# Reshaping a nanobody against a Paracoccus Lrp/AsnC protein

The target was an Lrp/AsnC ligand binding domain-containing protein from Paracoccus.

Target sequence: MRPVFVQFRCTPGKTYEVADAIYDREVVSELYSTSGEYDLLAKVYVPEDEDVGHYLSERLFDIPGINRTLTTMTFRAF

Starting nanobody, numbered sequentially rather than by an antibody scheme: EVQLVESGGGLVQAGGSLRLSCVASGITISNHFMAWYRQPPGNERDWVATILGGYTNAADSVKGRFTVSRDNAKNTLYLQMNSLEPEDTATYYCWDFGVLIWGQGTLVTVSS

Predicted complex (target, then binder):
């Protein structure tokens, strides 16, 4: 498994509802509210035999209130 | 307004080839995390292929036959489909993982 980071931009006023829904999907290892262009930051471990985009979309991106995502793949931990 | 518009579908015989296009407007899709999906008649949408930068991936059922690519100058995503089989018959959709929008779809029918 490898870590992937996902930022979520939420419909105004819906961030906590979206965060609860993301948490309930039981796929994130860490979830934070953040300042800036995006509202939430998640750390997700994706199985190495899964397609990253499909894995995330199937499990998270159908949640109502998510307006935009940014996925960052990682290569090496220091 | 952000739109994705698929084209290039049609009727093709088994063993044939077809290239689908997805033209984006209202956004620039270079470096976007995108995919092709397909919906066979009476069934759910299935993932086909994904692209992000130099990263590409394809479902096992189409690996080696289908290739996803992007032409940044034309703001267009492509799906090259070779060695088509009747089981590839579906409406094909373009998807952007970042802005979370679908195209309208283009129908591919593969006859035996």
């Amino acid at each position: 498994m490898r870590p992937v980071f996902v930022q979520f931009r939420c419909t105004p006023g819906k961030t906590y509802e979206v965060a609860d829904a993301i948490y309930d999907r039981e796929v994130v290892s860490e979830l934070y509210s953040t300042s800036g262009e995006y509202d939430l930051l998640a750390k997700v471990y994706v199985p190495e035999d899964e397609d990253v985009g499909h894995y995330l979309s199937e499990r998270l991106f159908d949640i109502p209130g998510i307006n935009r995502t940014l996925t960052t793949m990682t290569f090496r931990a220091f | 307004e952000v739109q994705l518009v698929e084209s290039g579908g049609g009727l093709v015989q088994a063993g044939g080839s077809l290239r689908l296009s997805c033209v984006a407007s209202g956004i620039t899709i270079s470096n976007h995390f995108m995919a092709w999906y397909r919906q066979p008649p009476g069934n759910e949408r299935d993932w086909v292929a994904t692209i992000l930068g130099g990263y590409t991936n394809a479902a096992d059922s189409v690996k080696g036959r289908f290739t996803v690519s992007r032409d940044n100058a034309k703001n267009t995503l492509y799906l090259q489909m070779n060695s088509l089989e009747p089981e590839d018959t579906a409406t094909y959709y373009c998807w952007d993982f970042g802005v979370l929008i679908w195209g309208q779809g283009t129908l591919v029918t593969v006859s035996s």

Every structure and binding outcome here was computed, and none was measured.

## 1. G98H

The starting nanobody served as the first template, the best design so far. Its Gly98, in CDR3, shared a backbone-to-backbone hydrogen bond with target Thr69. The G98H replacement was predicted to compromise affinity. His98 kept that bond and added another to the Thr69 backbone, so the contacts did not explain the decline.

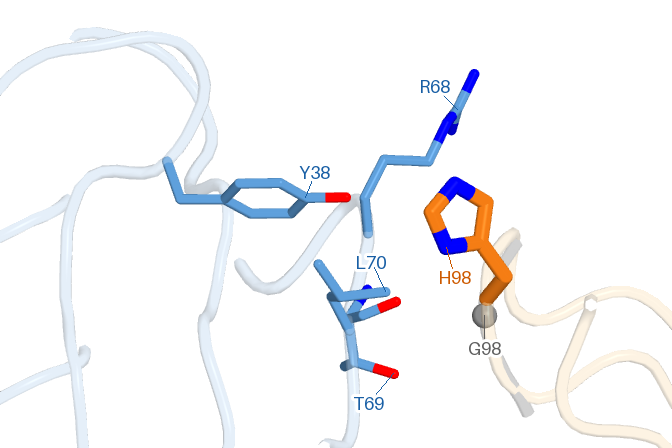
G98H with target Tyr38, Arg68, Thr69 and Leu70, showing the old side chain in gray, the new in orange and target residues in blue. In every panel, a dashed line is a polar contact in that particular model; the text follows the consensus of the predictions, so the two can differ.

## 2. T50R

Thr50, in CDR2, lay against target Asp51 and hydrogen-bonded to it. With T50R engineered in, the nanobody was modelled as a far looser partner. No reliable binding arrangement emerged. Although arginine can pair with aspartate, its long side chain probably could not fit where the compact threonine sat.

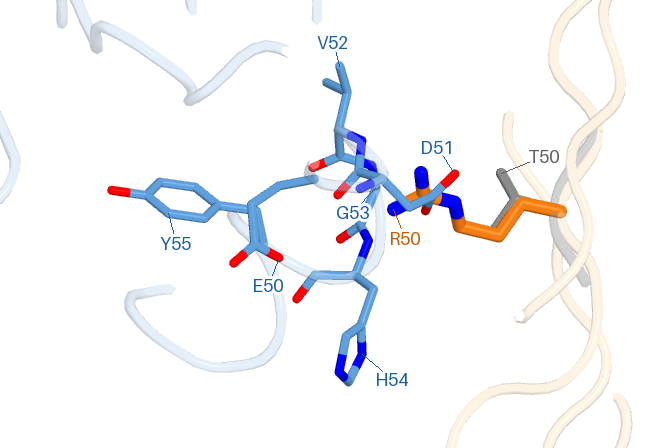
T50R laid onto the template's pose, with target residues Glu50 through Tyr55.

## 3. G98Y

This variant put tyrosine in place of Gly98, the backbone partner of target Thr69. Prediction placed G98Y far below the template. The complex could not be modelled with confidence. Together with the histidine result, this suggested that bulky rings suited the position poorly.

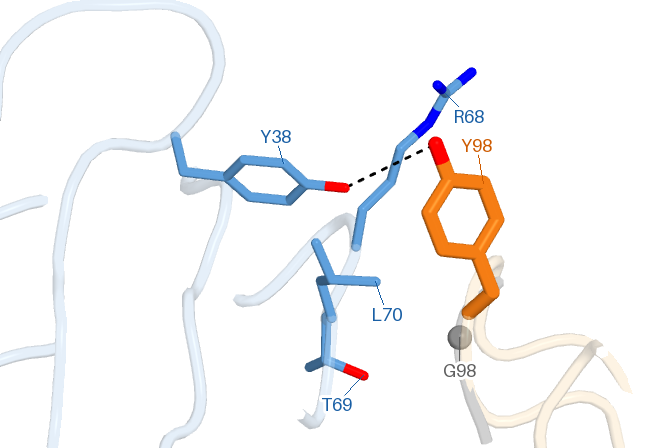
G98Y with target Tyr38, Arg68, Thr69 and Leu70.

## 4. A58Y

Ala58, in CDR2, had no lasting contact with the target. The A58Y variant was expected to bind more avidly than the template, and took its place. Tyr58 made no lasting contact either, so any benefit was presumably indirect, perhaps through the shape of the loop.

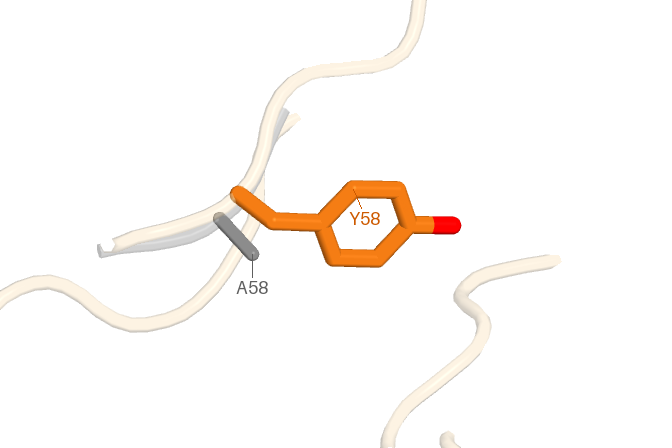
A58Y, with no target residue near enough to draw.

## 5. N57V+G98T

Asn57, in CDR2, hydrogen-bonded to target Asp51 and rested against it, while Gly98 held its backbone bond to target Thr69. Together, N57V+G98T lowered predicted affinity.

Thr98 kept the backbone bond and leaned on target Arg68, which binder Val99 ceased to do. Val57 only grazed Asp51, and binder Tyr55 also lost its hydrogen bond to that aspartate. Depriving the carboxylate of two partners was a plausible cause, though the replacements were not tested separately.

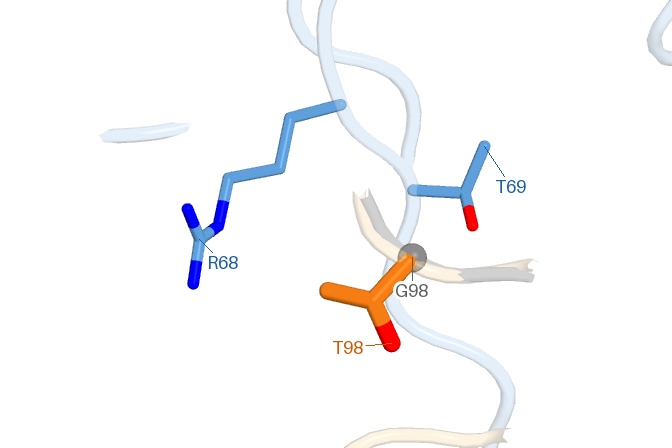
G98T with target Arg68 and Thr69.

## 6. F97Y

Phe97, in CDR3, nestled against target Gly53, Ser57 and Phe61, and its backbone hydrogen-bonded to target Thr69. Introducing F97Y gave a tighter predicted partner, which became the template with A58Y retained.

Tyr97 preserved those contacts, packed against target His54 and hydrogen-bonded to that residue's backbone. The added hydroxyl probably supplied a polar anchor without sacrificing the fit of the ring.

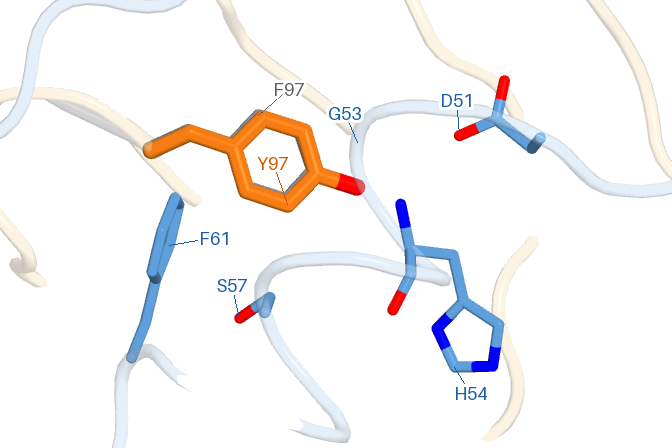
F97Y with target Asp51, Gly53, His54, Ser57 and Phe61.

## 7. F33V+L52N

Phe33, in CDR1, covered target Val52, Gly53 and Thr71, and Leu52, in CDR2, touched target Met73. The calculation put F33V+L52N far below the template. It yielded no dependable pose. Shrinking one hydrophobic side chain and making the other polar may have removed too much packing, but the share of each was unknown.

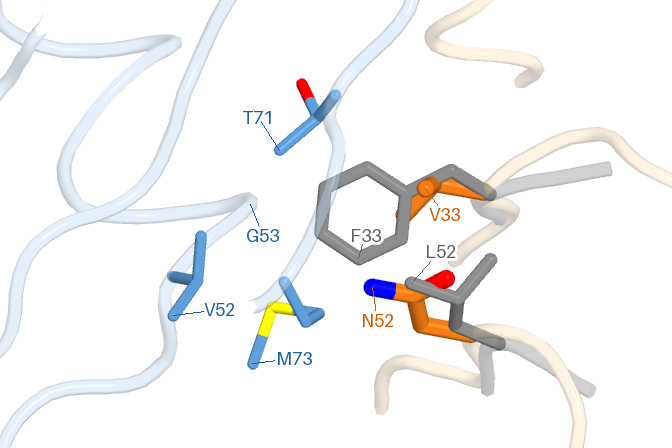
F33V+L52N with target Val52, Gly53, Thr71 and Met73.

## 8. T56I+G98N

Thr56, in CDR2, made no persistent target contact, and Gly98 met target Thr69 backbone to backbone. The T56I+G98N variant was predicted to bind more avidly, and both replacements joined the template.

Ile56 still lacked a steady contact, and Asn98 kept the same backbone bond. Elsewhere, binder Tyr55 gained packing against target Val52 and a hydrogen bond to its backbone, while binder Tyr97 lost its packing on target His54. Better seating of Tyr55 may have accounted for the gain, though neither replacement could be credited alone.

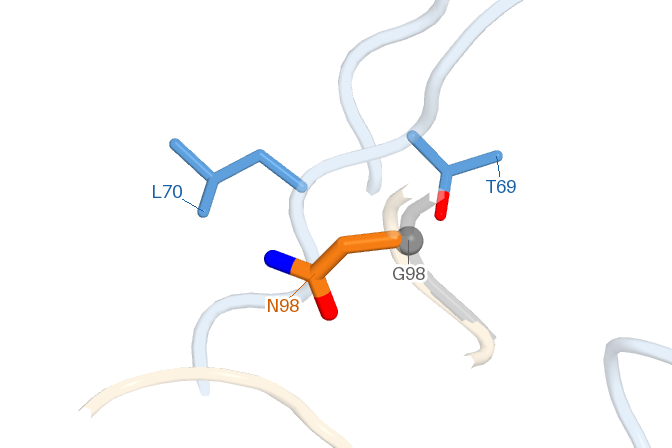
G98N with target Thr69 and Leu70.

## 9. Y55R+V99I

Tyr55, in CDR2, hydrogen-bonded to target Asp51 and the Val52 backbone, and packed against Val52 and Met73. Val99, in CDR3, rested on target Arg68. The Y55R+V99I pair severely compromised predicted affinity.

Arg55 sat near target Arg2, and Ile99 only brushed target Asn67 and Arg68. Binder Phe33 and Asn57 lost packing, although binder Trp95 and Tyr97 gained contacts. Repulsion between the arginines and the loss of tyrosine's bonds were likely contributors.

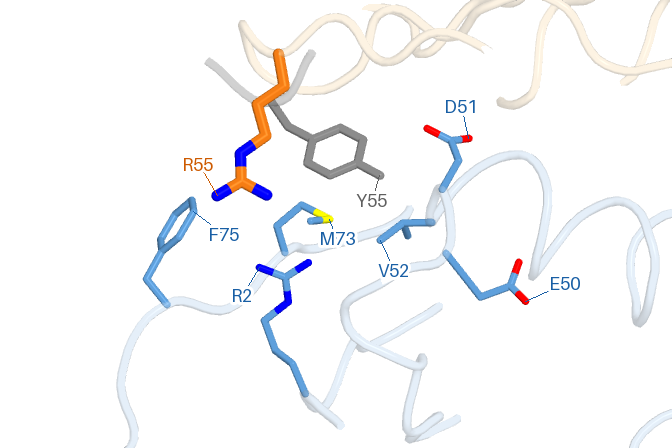
Y55R with target Arg2, Glu50, Asp51, Val52, Met73 and Phe75.

## 10. F33W

Here tryptophan replaced binder Phe33, which lay over target Val52, Gly53 and Thr71. With F33W built in, the nanobody was expected to be a looser partner.

Trp33 kept those contacts and reached target Met73, and CDR3 gained contacts too. However, binder Tyr55 lost its hold on target Asp51 and Val52. The larger ring seemed to gain surface at the expense of more valuable interactions.

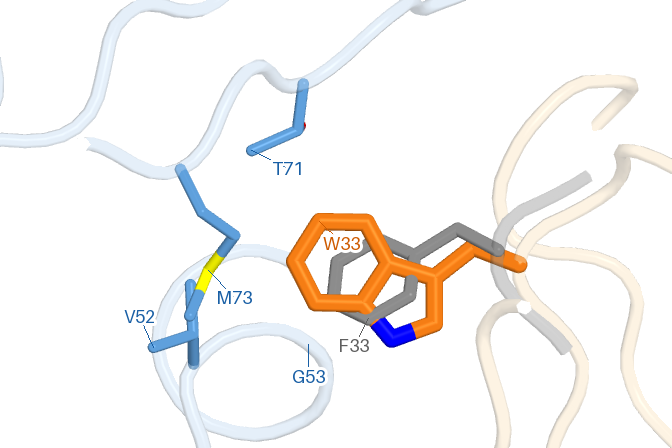
F33W with target Val52, Gly53, Thr71 and Met73.

## 11. F33I

The same Phe33 ring, against target Val52, Gly53 and Thr71, was next exchanged for isoleucine. Modelling placed F33I far below the template. Ile33 retained only Thr71, and binder Tyr55 again let go of target Asp51 and Val52. A short side chain that branches close to the backbone probably could not span this patch.

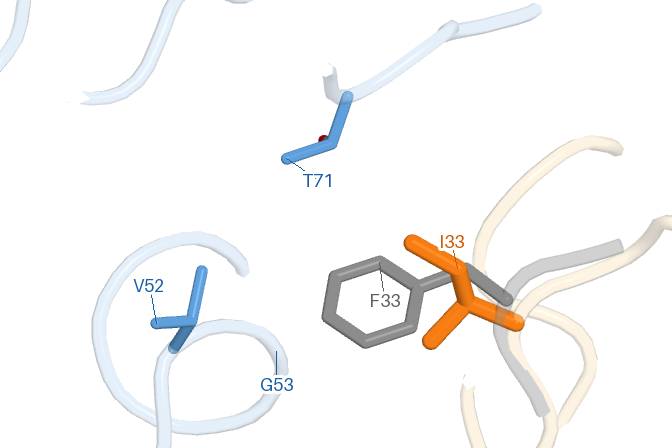
F33I with target Val52, Gly53 and Thr71.

## 12. Y55P

Proline replaced binder Tyr55, which bridged target Asp51, Val52 and Met73. The Y55P variant was expected to bind less avidly than the template. Pro55 made no stable contact, and binder Phe33 slipped off target Val52 and Gly53. Beyond the lost hydrogen bonds, this suggested that the two aromatic residues helped position each other.

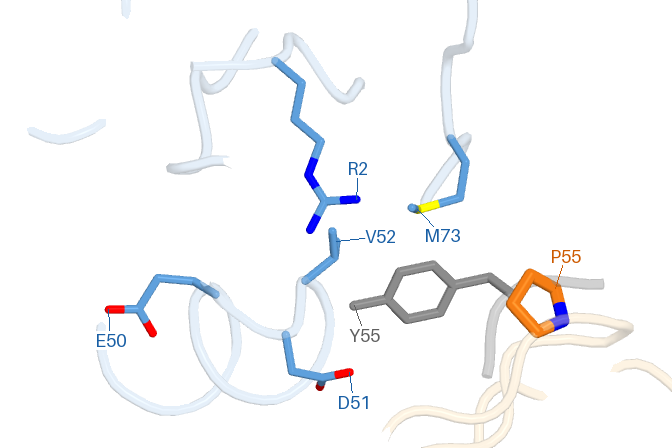
Y55P with target Arg2, Glu50, Asp51, Val52 and Met73.

## 13. Y55K

Binder Tyr55, with its links to target Asp51, Val52 and Met73, was changed to lysine. The Y55K replacement sharply reduced predicted affinity. Lys55 lay close to target Arg2, and binder Phe33 lost the same packing as with proline. Repulsion between the positive charges may explain why lysine fared worse than proline, despite the acidic Asp51 nearby.

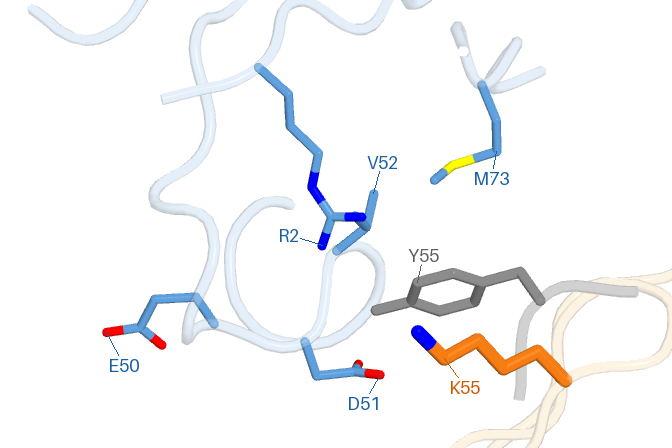
Y55K with target Arg2, Glu50, Asp51, Val52 and Met73.

## 14. F33L

Leucine took the place of binder Phe33, which contacted target Val52, Gly53 and Thr71. Carrying F33L, the nanobody was predicted to be an essentially unchanged partner, and the template kept phenylalanine.

Leu33 held Gly53 and Thr71, though binder Leu100 lost its packing on target Thr69. Unlike isoleucine and tryptophan, leucine left the contacts of binder Tyr55 intact, which may be why it was tolerated.

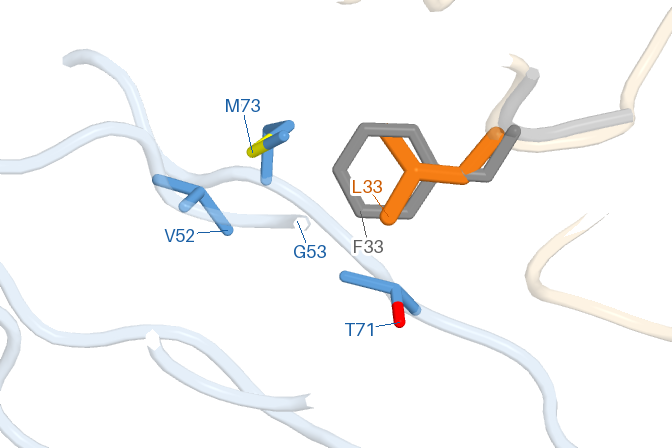
F33L with target Val52, Gly53, Thr71 and Met73.

## 15. N57Y+W95Y

Binder Asn57 packed against and hydrogen-bonded to target Asp51, while Trp95, in CDR3, just reached target Ser57. Prediction ranked N57Y+W95Y below the template.

Tyr57 only skimmed target Asp51 and Met73, as Tyr95 did Ser57 and Phe61. Binder Tyr55 gave up target Asp51 and Val52 and met Phe75. As in the variant containing N57V, the broken bonds to Asp51 offered a likely reason, although W95Y may have contributed.

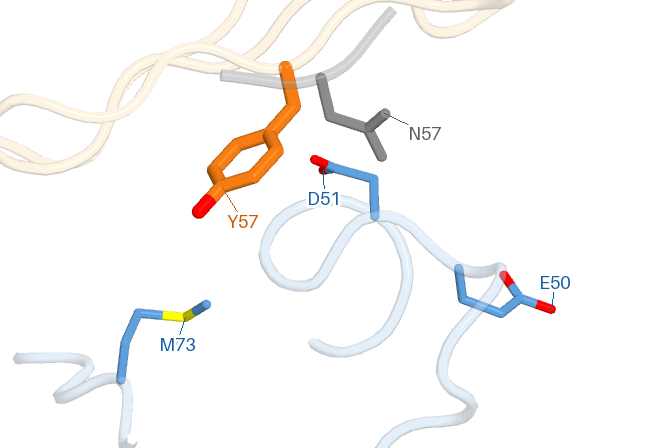
N57Y with target Glu50, Asp51 and Met73.

## 16. Y55R+N98D

Binder Tyr55 engaged target Asp51, Val52 and Met73, and binder Asn98 shared a backbone bond with target Thr69. The Y55R+N98D variant was expected to bind far less avidly.

Asp98 kept the backbone bond, Arg55 settled against target Phe75, and binder Asn57 lost its packing on Asp51. No close approach to target Arg2 was evident this time, so losing tyrosine's contacts seemed a likelier cause, with the effect of Asp98 unresolved.

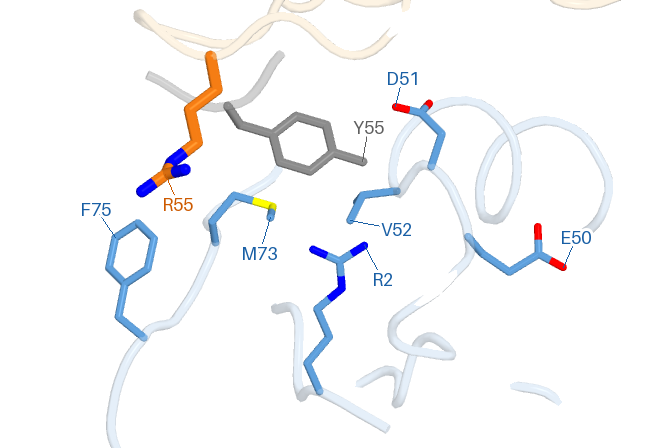
Y55R with target Arg2, Glu50, Asp51, Val52, Met73 and Phe75.

## 17. T28N

Thr28, in CDR1, had no consistent target contact. The T28N replacement left predicted affinity about the same and was not carried forward. Asn28 likewise found no steady partner, which probably explained the neutral result.

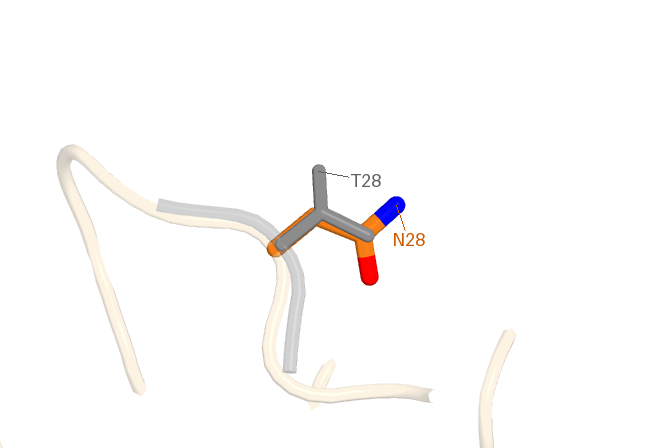
T28N, with no target residue near enough to draw.

## The final design and what the target favored

The best design was variant 8, which carried T56I+A58Y+F97Y+G98N and was predicted to bind far better than the starting nanobody.

Final sequence: EVQLVESGGGLVQAGGSLRLSCVASGITISNHFMAWYRQPPGNERDWVATILGGYINYADSVKGRFTVSRDNAKNTLYLQMNSLEPEDTATYYCWDYNVLIWGQGTLVTVSS

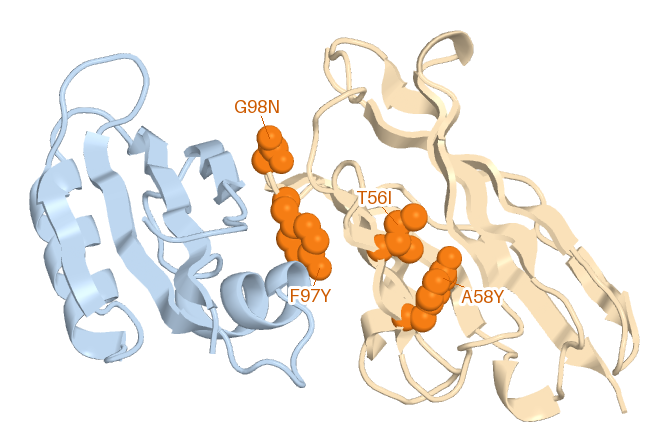
The final complex, with the target in pale blue, the binder in pale orange and side chains that differ from the start as orange spheres.

The predictions favored neutral hydrogen-bond donors around target Asp51, supplied by binder Thr50, Tyr55 and Asn57. Binder position 33 needed a hydrophobic side chain shaped to cover target Gly53 and Thr71 without disturbing binder Tyr55, and both phenylalanine and leucine served. At position 97, tyrosine was preferred to phenylalanine, adding a bond to the backbone of target His54.

Position 98 bonded to target Thr69 through its backbone and accommodated glycine or, alongside Ile56, asparagine. Tyr58 helped without a steady target contact. The confidently modelled final interface also included binder residues that were never varied: framework Tyr37 and Trp47 against target His54, and Leu100 against target Phe61, Ile66 and Thr69.

The predictions disfavored positive charge at binder positions 50 and 55, bulky rings at 98, and isoleucine or tryptophan at 33. Every variant that replaced binder Tyr55 or broke its bond to target Asp51 was predicted to bind less well, even when it gained contacts elsewhere.